# Designing a minibinder for a response regulator receiver domain

Let's begin with a proline. It sits in a loop of our target, a response regulator receiver domain-containing protein from Acetobacteraceae, next to a helix bearing both hydrophobic and acidic side chains.

Here is the target: MTGAEESCDVVVLEDDELVRDVLTDIIEDEGFAVCPAATADDALAQLDAHRCCSLLLTDIDLGPGPDGFETARVAQERHPALPVIYLTGRPGHANDRRFGPKERFLAKPFRTRELIDAMRSLGVVPQGA

And here is our starting binder, 63 residues long: NREKEREAQKLLDKLAAAPSQEAFDELEEEFVNHVKENAADLSDRAFERIMRRYMRIVKKRLQ

The two are predicted to dock like this:
Amino acid sequence: MTGAEESCDVVVLEDDELVRDVLTDIIEDEGFAVCPAATADDALAQLDAHRCCSLLLTDIDLGPGPDGFETARVAQERHPALPVIYLTGRPGHANDRRFGPKERFLAKPFRTRELIDAMRSLGVVPQGA
Amino acid sequence: NREKEREAQKLLDKLAAAPSQEAFDELEEEFVNHVKENAADLSDRAFERIMRRYMRIVKKRLQ
């Protein structure tokens, strides 16, 4: 049995292990293949390795190094069609930023359904659908 | 405000004990709305406590 290339529908960039695990579980429960990443460098490497990836989901605050906005900018330069969902730590943090048609914003806390709805609004489809 | 955190924690108690997916969804909406409506009244530490507990509840339910 030869191995197939792993597919990845969504790269999840979140430095907090608990939050990263929960986001991964929510998204996988809906049938998506998830590549979790703890750092911007890992997320960018995962996106480069998985050309079929259809979404970057990133927390804005990632601790030391590039934040989620900077990471997404680099990701979209390399992958121009890639949509992005940004997660913020508190309500009201991103209300003055202009967002393009491939960008969505979710303030924490958000309902599980809000995350899935944002993904669908960007045309993100599970691999097994 | 401690009262706003206590209200959020009571909603999380109900969410953790939700007997069905429908009950969970309704309580989740109530919890999310409560925190968003009262964000200015929650300290950073209270917000973090609430959010980490919420994340653990969701994780356990998905297991």

That proline is the target's P109, and the binder's second and third helices meet around it. Every complex we discuss is a computed model, and every effect on binding is inferred from those models, without measurement. Each variant is built on the best design so far, which we call the template. Replacements always refer to the binder.

## 1. F47M

Owing to F47M, the predicted complex weakens. F47, on the binder's third helix, rests against the target's G89, R90, P91 and P109, whereas methionine finds no lasting partner. The binder's A39 and D44 also let go of R90. The ring probably helps seat this whole region.

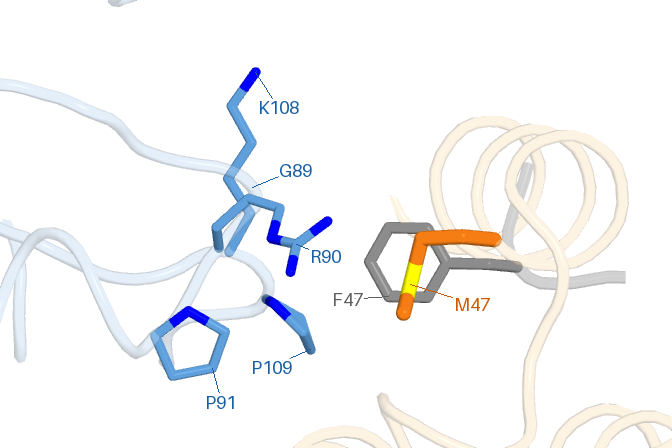
F47M beside the target's G89, R90, P91 and P109, with the old side chain in gray, the new one in orange and target residues in blue. Dashes in these pictures mark polar contacts in a single prediction; the text counts only contacts that most of the models share.

## 2. K36N, R52E and M55F

Once this variant is considered, binding is expected to fall below the template's. On the second helix, N36 loses lysine's hydrogen bond to the target's P109 backbone and its salt bridge to E114. On the third, E52 gives up the salt bridge to the target's D16, while F55 keeps methionine's hydrophobic partners and adds K108. The lost polar contacts are plausible causes, but we cannot separate the replacements.

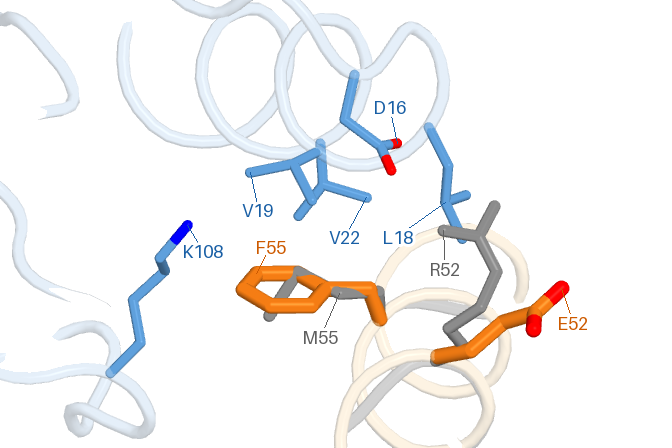
M55F and R52E near the target's D16, L18, V19, V22 and K108.

## 3. S43T and F47Y

According to the prediction, S43T with F47Y makes the binder worse at holding the target. Loop position 43 only grazes the target's R90 either way. Y47 stays against R90 and hydrogen-bonds to the K108 backbone, but leaves G89, P91 and P109. The new bond may not repay that lost packing.

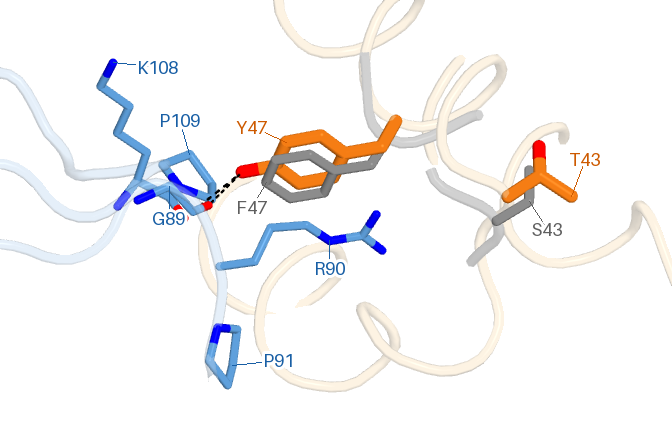
F47Y and S43T with the target's G89, R90, P91, K108 and P109.

## 4. E28R and M55F

When E28R and M55F are applied, contact with the target should weaken sharply. E28, on the second helix, lies along the target's R111 and hydrogen-bonds to T112, backbone included. Arginine loses these interactions and brings positive charge toward R111. F55 keeps methionine's partners, so suspicion falls on position 28, though it is not tested alone.

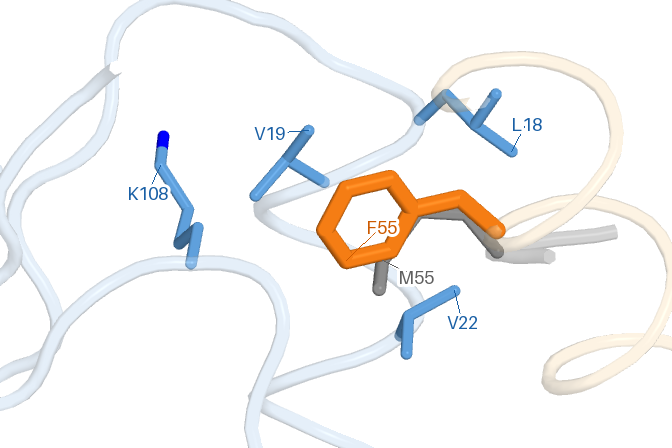
M55F beside the target's L18, V19, V22 and K108.

## 5. E29W, V32F and V35Y

What E29W, V32F and V35Y do, basically, is greatly reduce predicted binding. The original second-helix residues cover the target's loop from P109 to R111. Three aromatics may be too bulky here, but the model cannot place the binder reliably, so we have no new contacts to read.

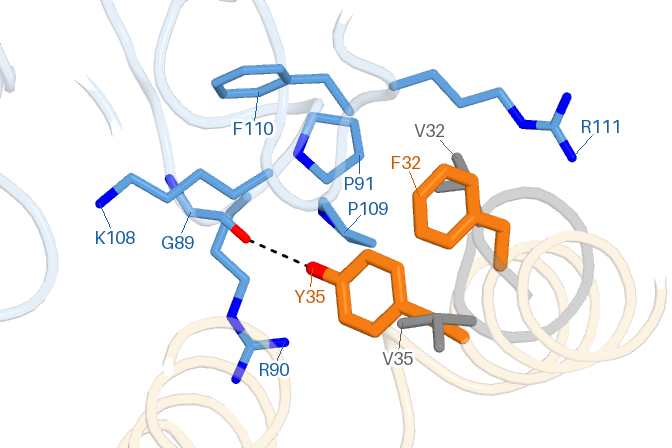
V32F and V35Y with the target's P109, F110, R111 and nearby residues.

## 6. F47S

Following F47S, the modelled complex is less stable. Serine keeps none of the ring's contacts, and the binder's A39 again parts from the target's R90 and P91. As with methionine, the likely problem is a poorly covered patch between the target's loops.

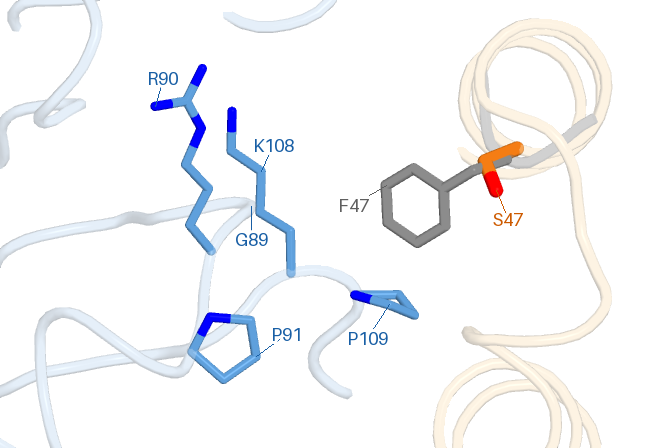
F47S near the target's G89, R90, P91 and P109.

## 7. V32Y

Owing to V32Y, the computed complex weakens. Tyrosine still meets the target's P109 and F110, but no longer R111. Notice what happens a helical turn away: the binder's E28 loses both R111 and its hydrogen bonds to T112. A compact valine seems to leave its neighbour room to reach the target.

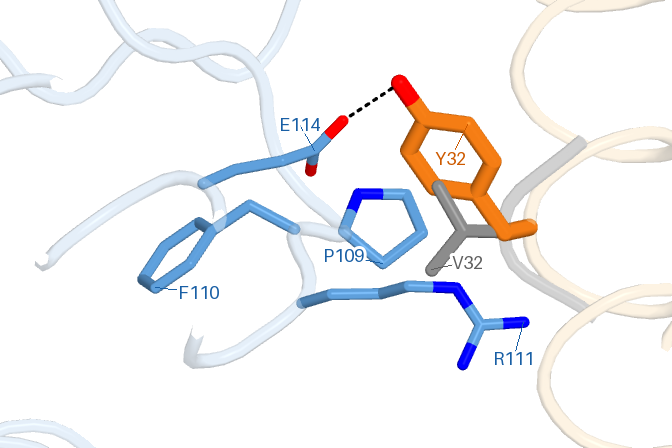
V32Y alongside the target's P109, F110, R111 and E114.

## 8. F47W, R52Y and K59E

With F47W, R52Y and K59E, binding is expected to decrease relative to the template. W47 keeps the target's G89 and P109, trading R90 and P91 for K108. Y52 still touches L18 but cannot form a salt bridge with D16, and E59 turns a salt bridge with D25 into a meeting of negative charges. Any of these could contribute.

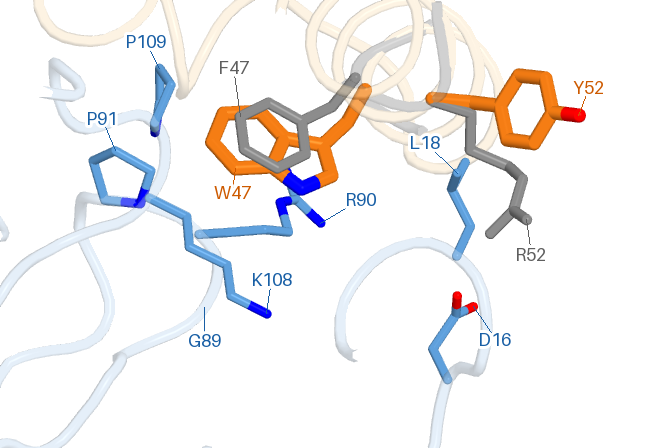
F47W and R52Y with the target's D16, L18, G89, R90, P91, K108 and P109.

## 9. M55A and L62A

According to the prediction, M55A with L62A makes the binder far worse at holding the target. Both positions face the target's helix. A55 retains L18 but loses V19 and V22, while A62 leaves I26 and D29 and merely brushes D25. The binder's distant E28 also releases T112, suggesting that removing so much hydrophobic surface unsettles the whole fit.

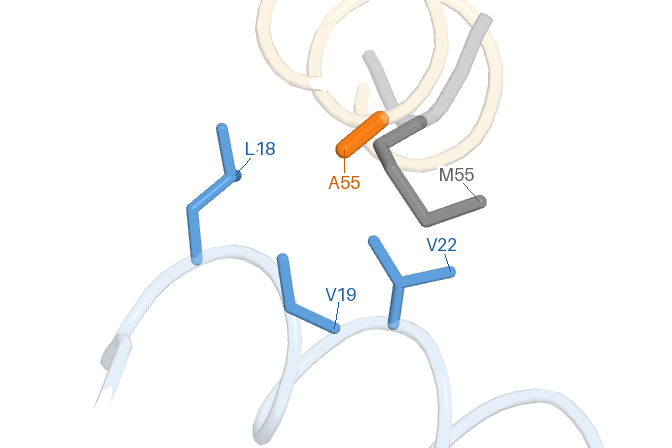
M55A facing the target's L18, V19 and V22.

## 10. V58I

When V58I is applied, predicted contact with the target strengthens. This third-helix residue meets the target's V22 and I26 both before and after. Unchanged partners cannot explain the gain, though the extra carbon may fill the space between them more snugly. This variant becomes the template.

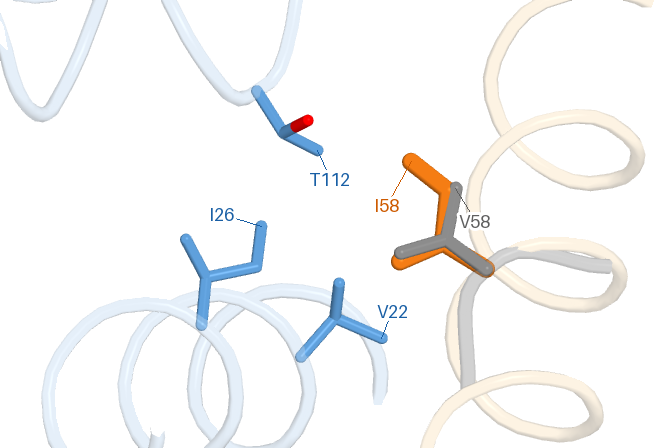
V58I with the target's V22, I26 and T112.

## 11. R56K

What R56K does is leave predicted binding about as it was. Either side chain leans on the target's L18, presumably through its hydrocarbon stem, so the kind of charged tip seems to matter little. The template keeps arginine.

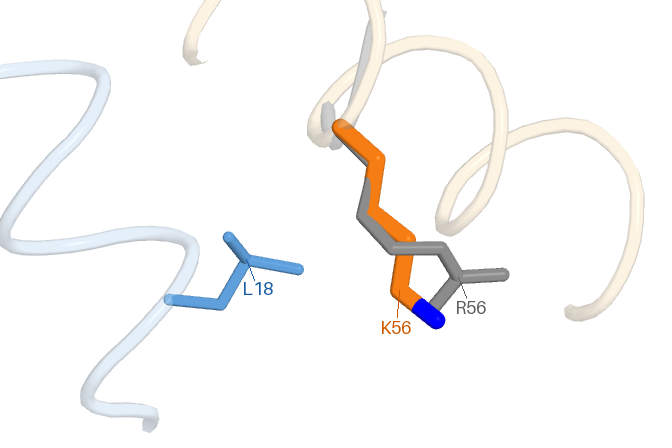
R56K next to the target's L18.

## 12. K36H and A39L

Following K36H and A39L, the modelled complex is more stable. In the current template, K36 simply touches the target's P91 and P109. Histidine lies against A107 and P109 and hydrogen-bonds to the P109 backbone. In the binder's loop, L39 keeps the backbone hydrogen bond to R90 and adds hydrophobic contact with P91. Both changes may help, and both go forward.

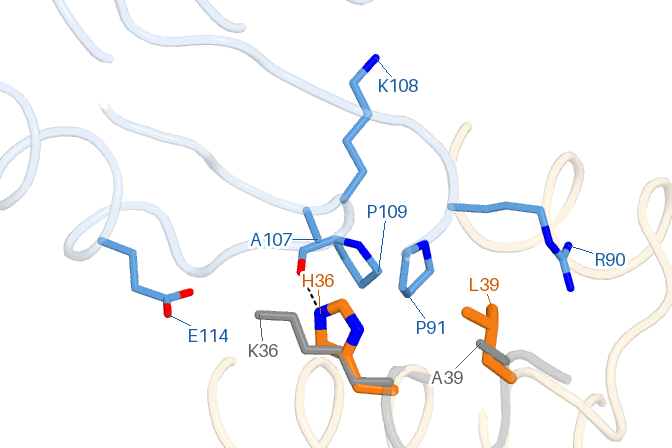
K36H and A39L near the target's R90, P91, A107 and P109.

## 13. L39I and L62E

Owing to L39I and L62E, the predicted complex weakens. I39 preserves leucine's interactions and also rests on the target's R90. E62 still meets D25 and I26, but puts a negative charge near D29. That repulsion is the likelier culprit, although the pair leaves it unproven.

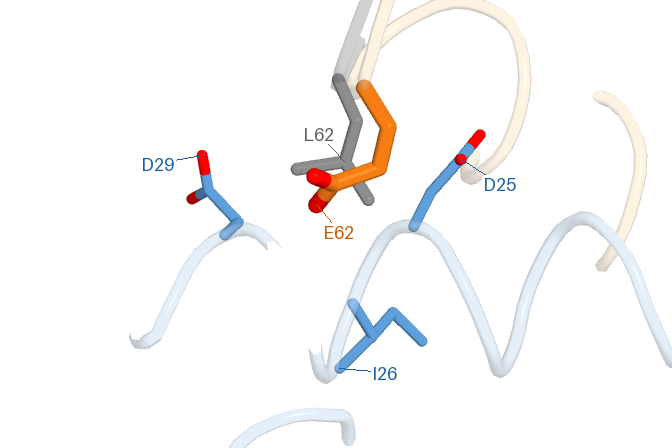
L62E beside the target's D25, I26 and D29.

## 14. F31M and L62M

With F31M and L62M, binding is expected to stay roughly level with the template. On the second helix, M31 loses phenylalanine's contact with the target's P109, while M62 keeps D25, I26 and D29. The binder's F47 also picks up K108. The changes may be minor or may offset each other, and neither is kept.

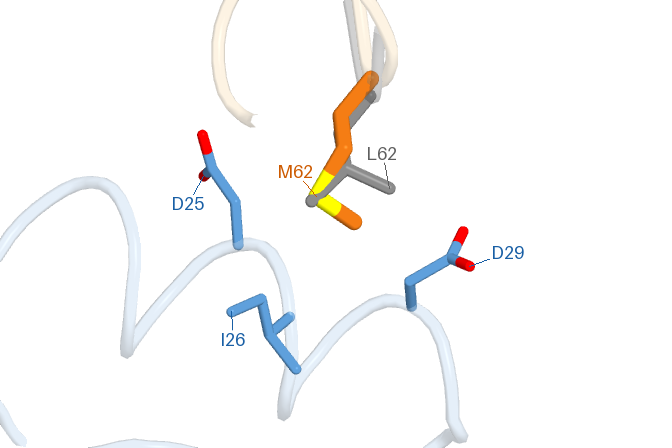
L62M beside the target's D25, I26 and D29.

## 15. H36N

According to the prediction, H36N makes the binder worse at holding the target. Asparagine only skims the target's K108 and P109, losing the contact with A107 and the backbone hydrogen bond. This single replacement shows that histidine contributes, probably by combining a flat ring with a well-placed polar group.

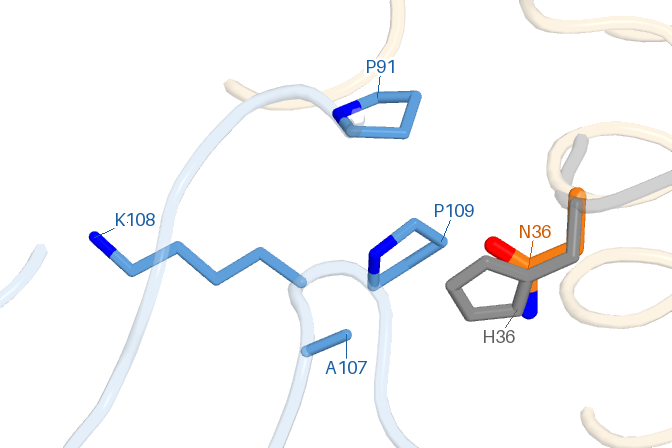
H36N with the target's P91, A107, K108 and P109.

## 16. H36S, K59N and L62M

When H36S, K59N and L62M are applied, contact with the target should weaken greatly. S36 scarcely reaches the target's P109, N59 loses the salt bridge to D25, and M62 this time misses I26. The binder's L39 also loses its bond to R90. Since L62M has already appeared in a neutral pair, the shortened side chains at 36 and 59 look more suspect.

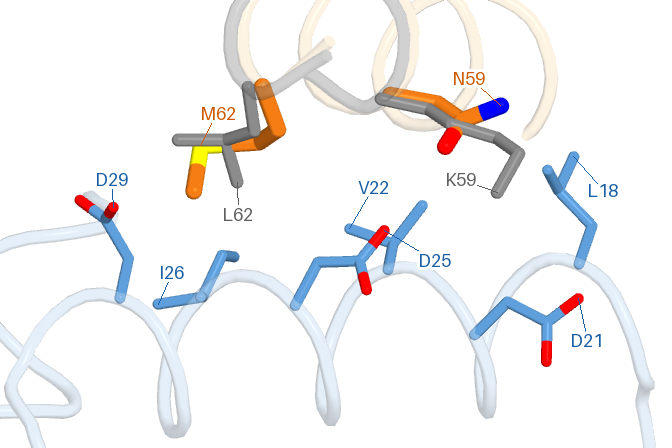
L62M and K59N near the target's V22, D25, I26 and D29.

## 17. H34F, M51Y and M55F

What H34F, M51Y and M55F do is boost predicted binding. Position 34 has no persistent target contact either way. On the third helix, Y51 keeps the target's K108 and P109 and adds V19, while F55 adds L23 to L18, V19 and V22. The binder's H36 gains a hydrogen bond to the A107 backbone.

Fuller hydrophobic packing is a reasonable explanation. But remember that M55F also appears in two poorer variants, so its company may matter, and no replacement gets sole credit. All three enter the template.

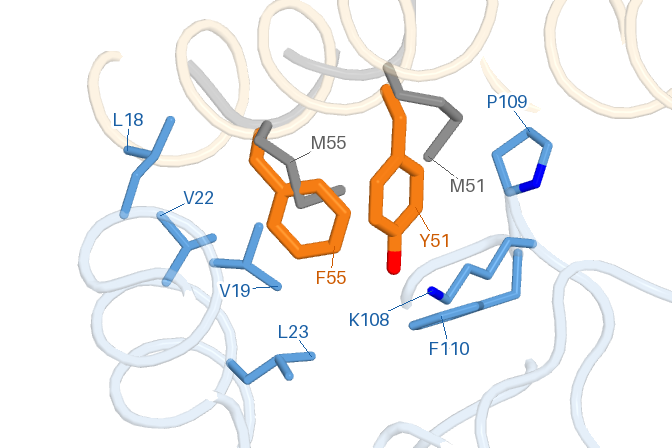
M55F and M51Y with the target's L18, V19, V22, L23, K108 and P109.

## 18. H36Y and R56G

Following H36Y and R56G, the modelled complex is much less stable. Y36 still hydrogen-bonds to the target's A107 and P109 backbone, but loses the bond to K108 and the packing against P109. G56 abandons L18, and glycine tends to destabilize helices. Either could matter, and a new salt bridge from the binder's E29 to the target's R111 does not compensate.

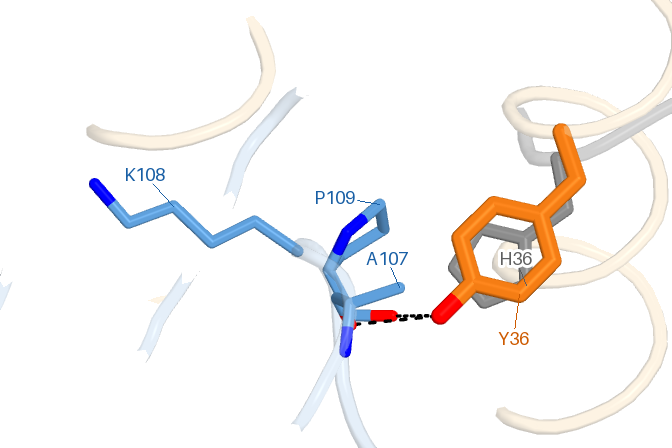
H36Y along the target's A107, K108 and P109.

## What this target wants

The best design comes from variant 17 and carries H34F, K36H, A39L, M51Y, M55F and V58I. Its modelled interface is confident, and it is predicted to bind far better than the starting design.

Here is its sequence: NREKEREAQKLLDKLAAAPSQEAFDELEEEFVNFVHENLADLSDRAFERIYRRYFRIIKKRLQ

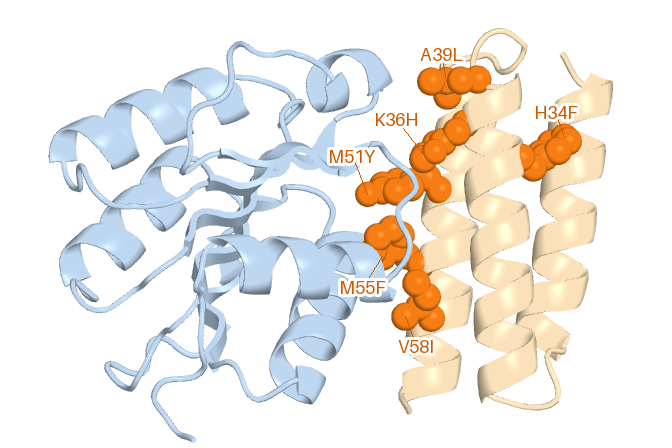
The final complex, with the target in pale blue, the binder in pale orange and side chains that differ from the start as orange spheres.

Around the target's P109, the predictions favor phenylalanine at binder position 47 and histidine at 36, which hydrogen-bonds to the backbone from A107 to P109. They favor a compact valine at 32, with E28 free to reach R111 and T112. The best design also covers P91 with L39.

Along the target's helix, they favor substantial hydrophobic side chains: isoleucine at 58, leucine or perhaps methionine at 62, and Y51 with F55, supported only as part of a group. Position 56 accepts arginine or lysine against L18. Positive residues at 52 and 59 suit the nearby D16 and D25, although only R52 retains its salt bridge in the final model.

What should we avoid? The predictions disfavor crowding the second helix with aromatics around position 32, shortening position 36, and stripping 55 and 62 down to alanine. With less certainty, since these come in combinations, they also disfavor arginine at 28, glycine at 56, and acidic residues facing the target's D16, D25 or D29.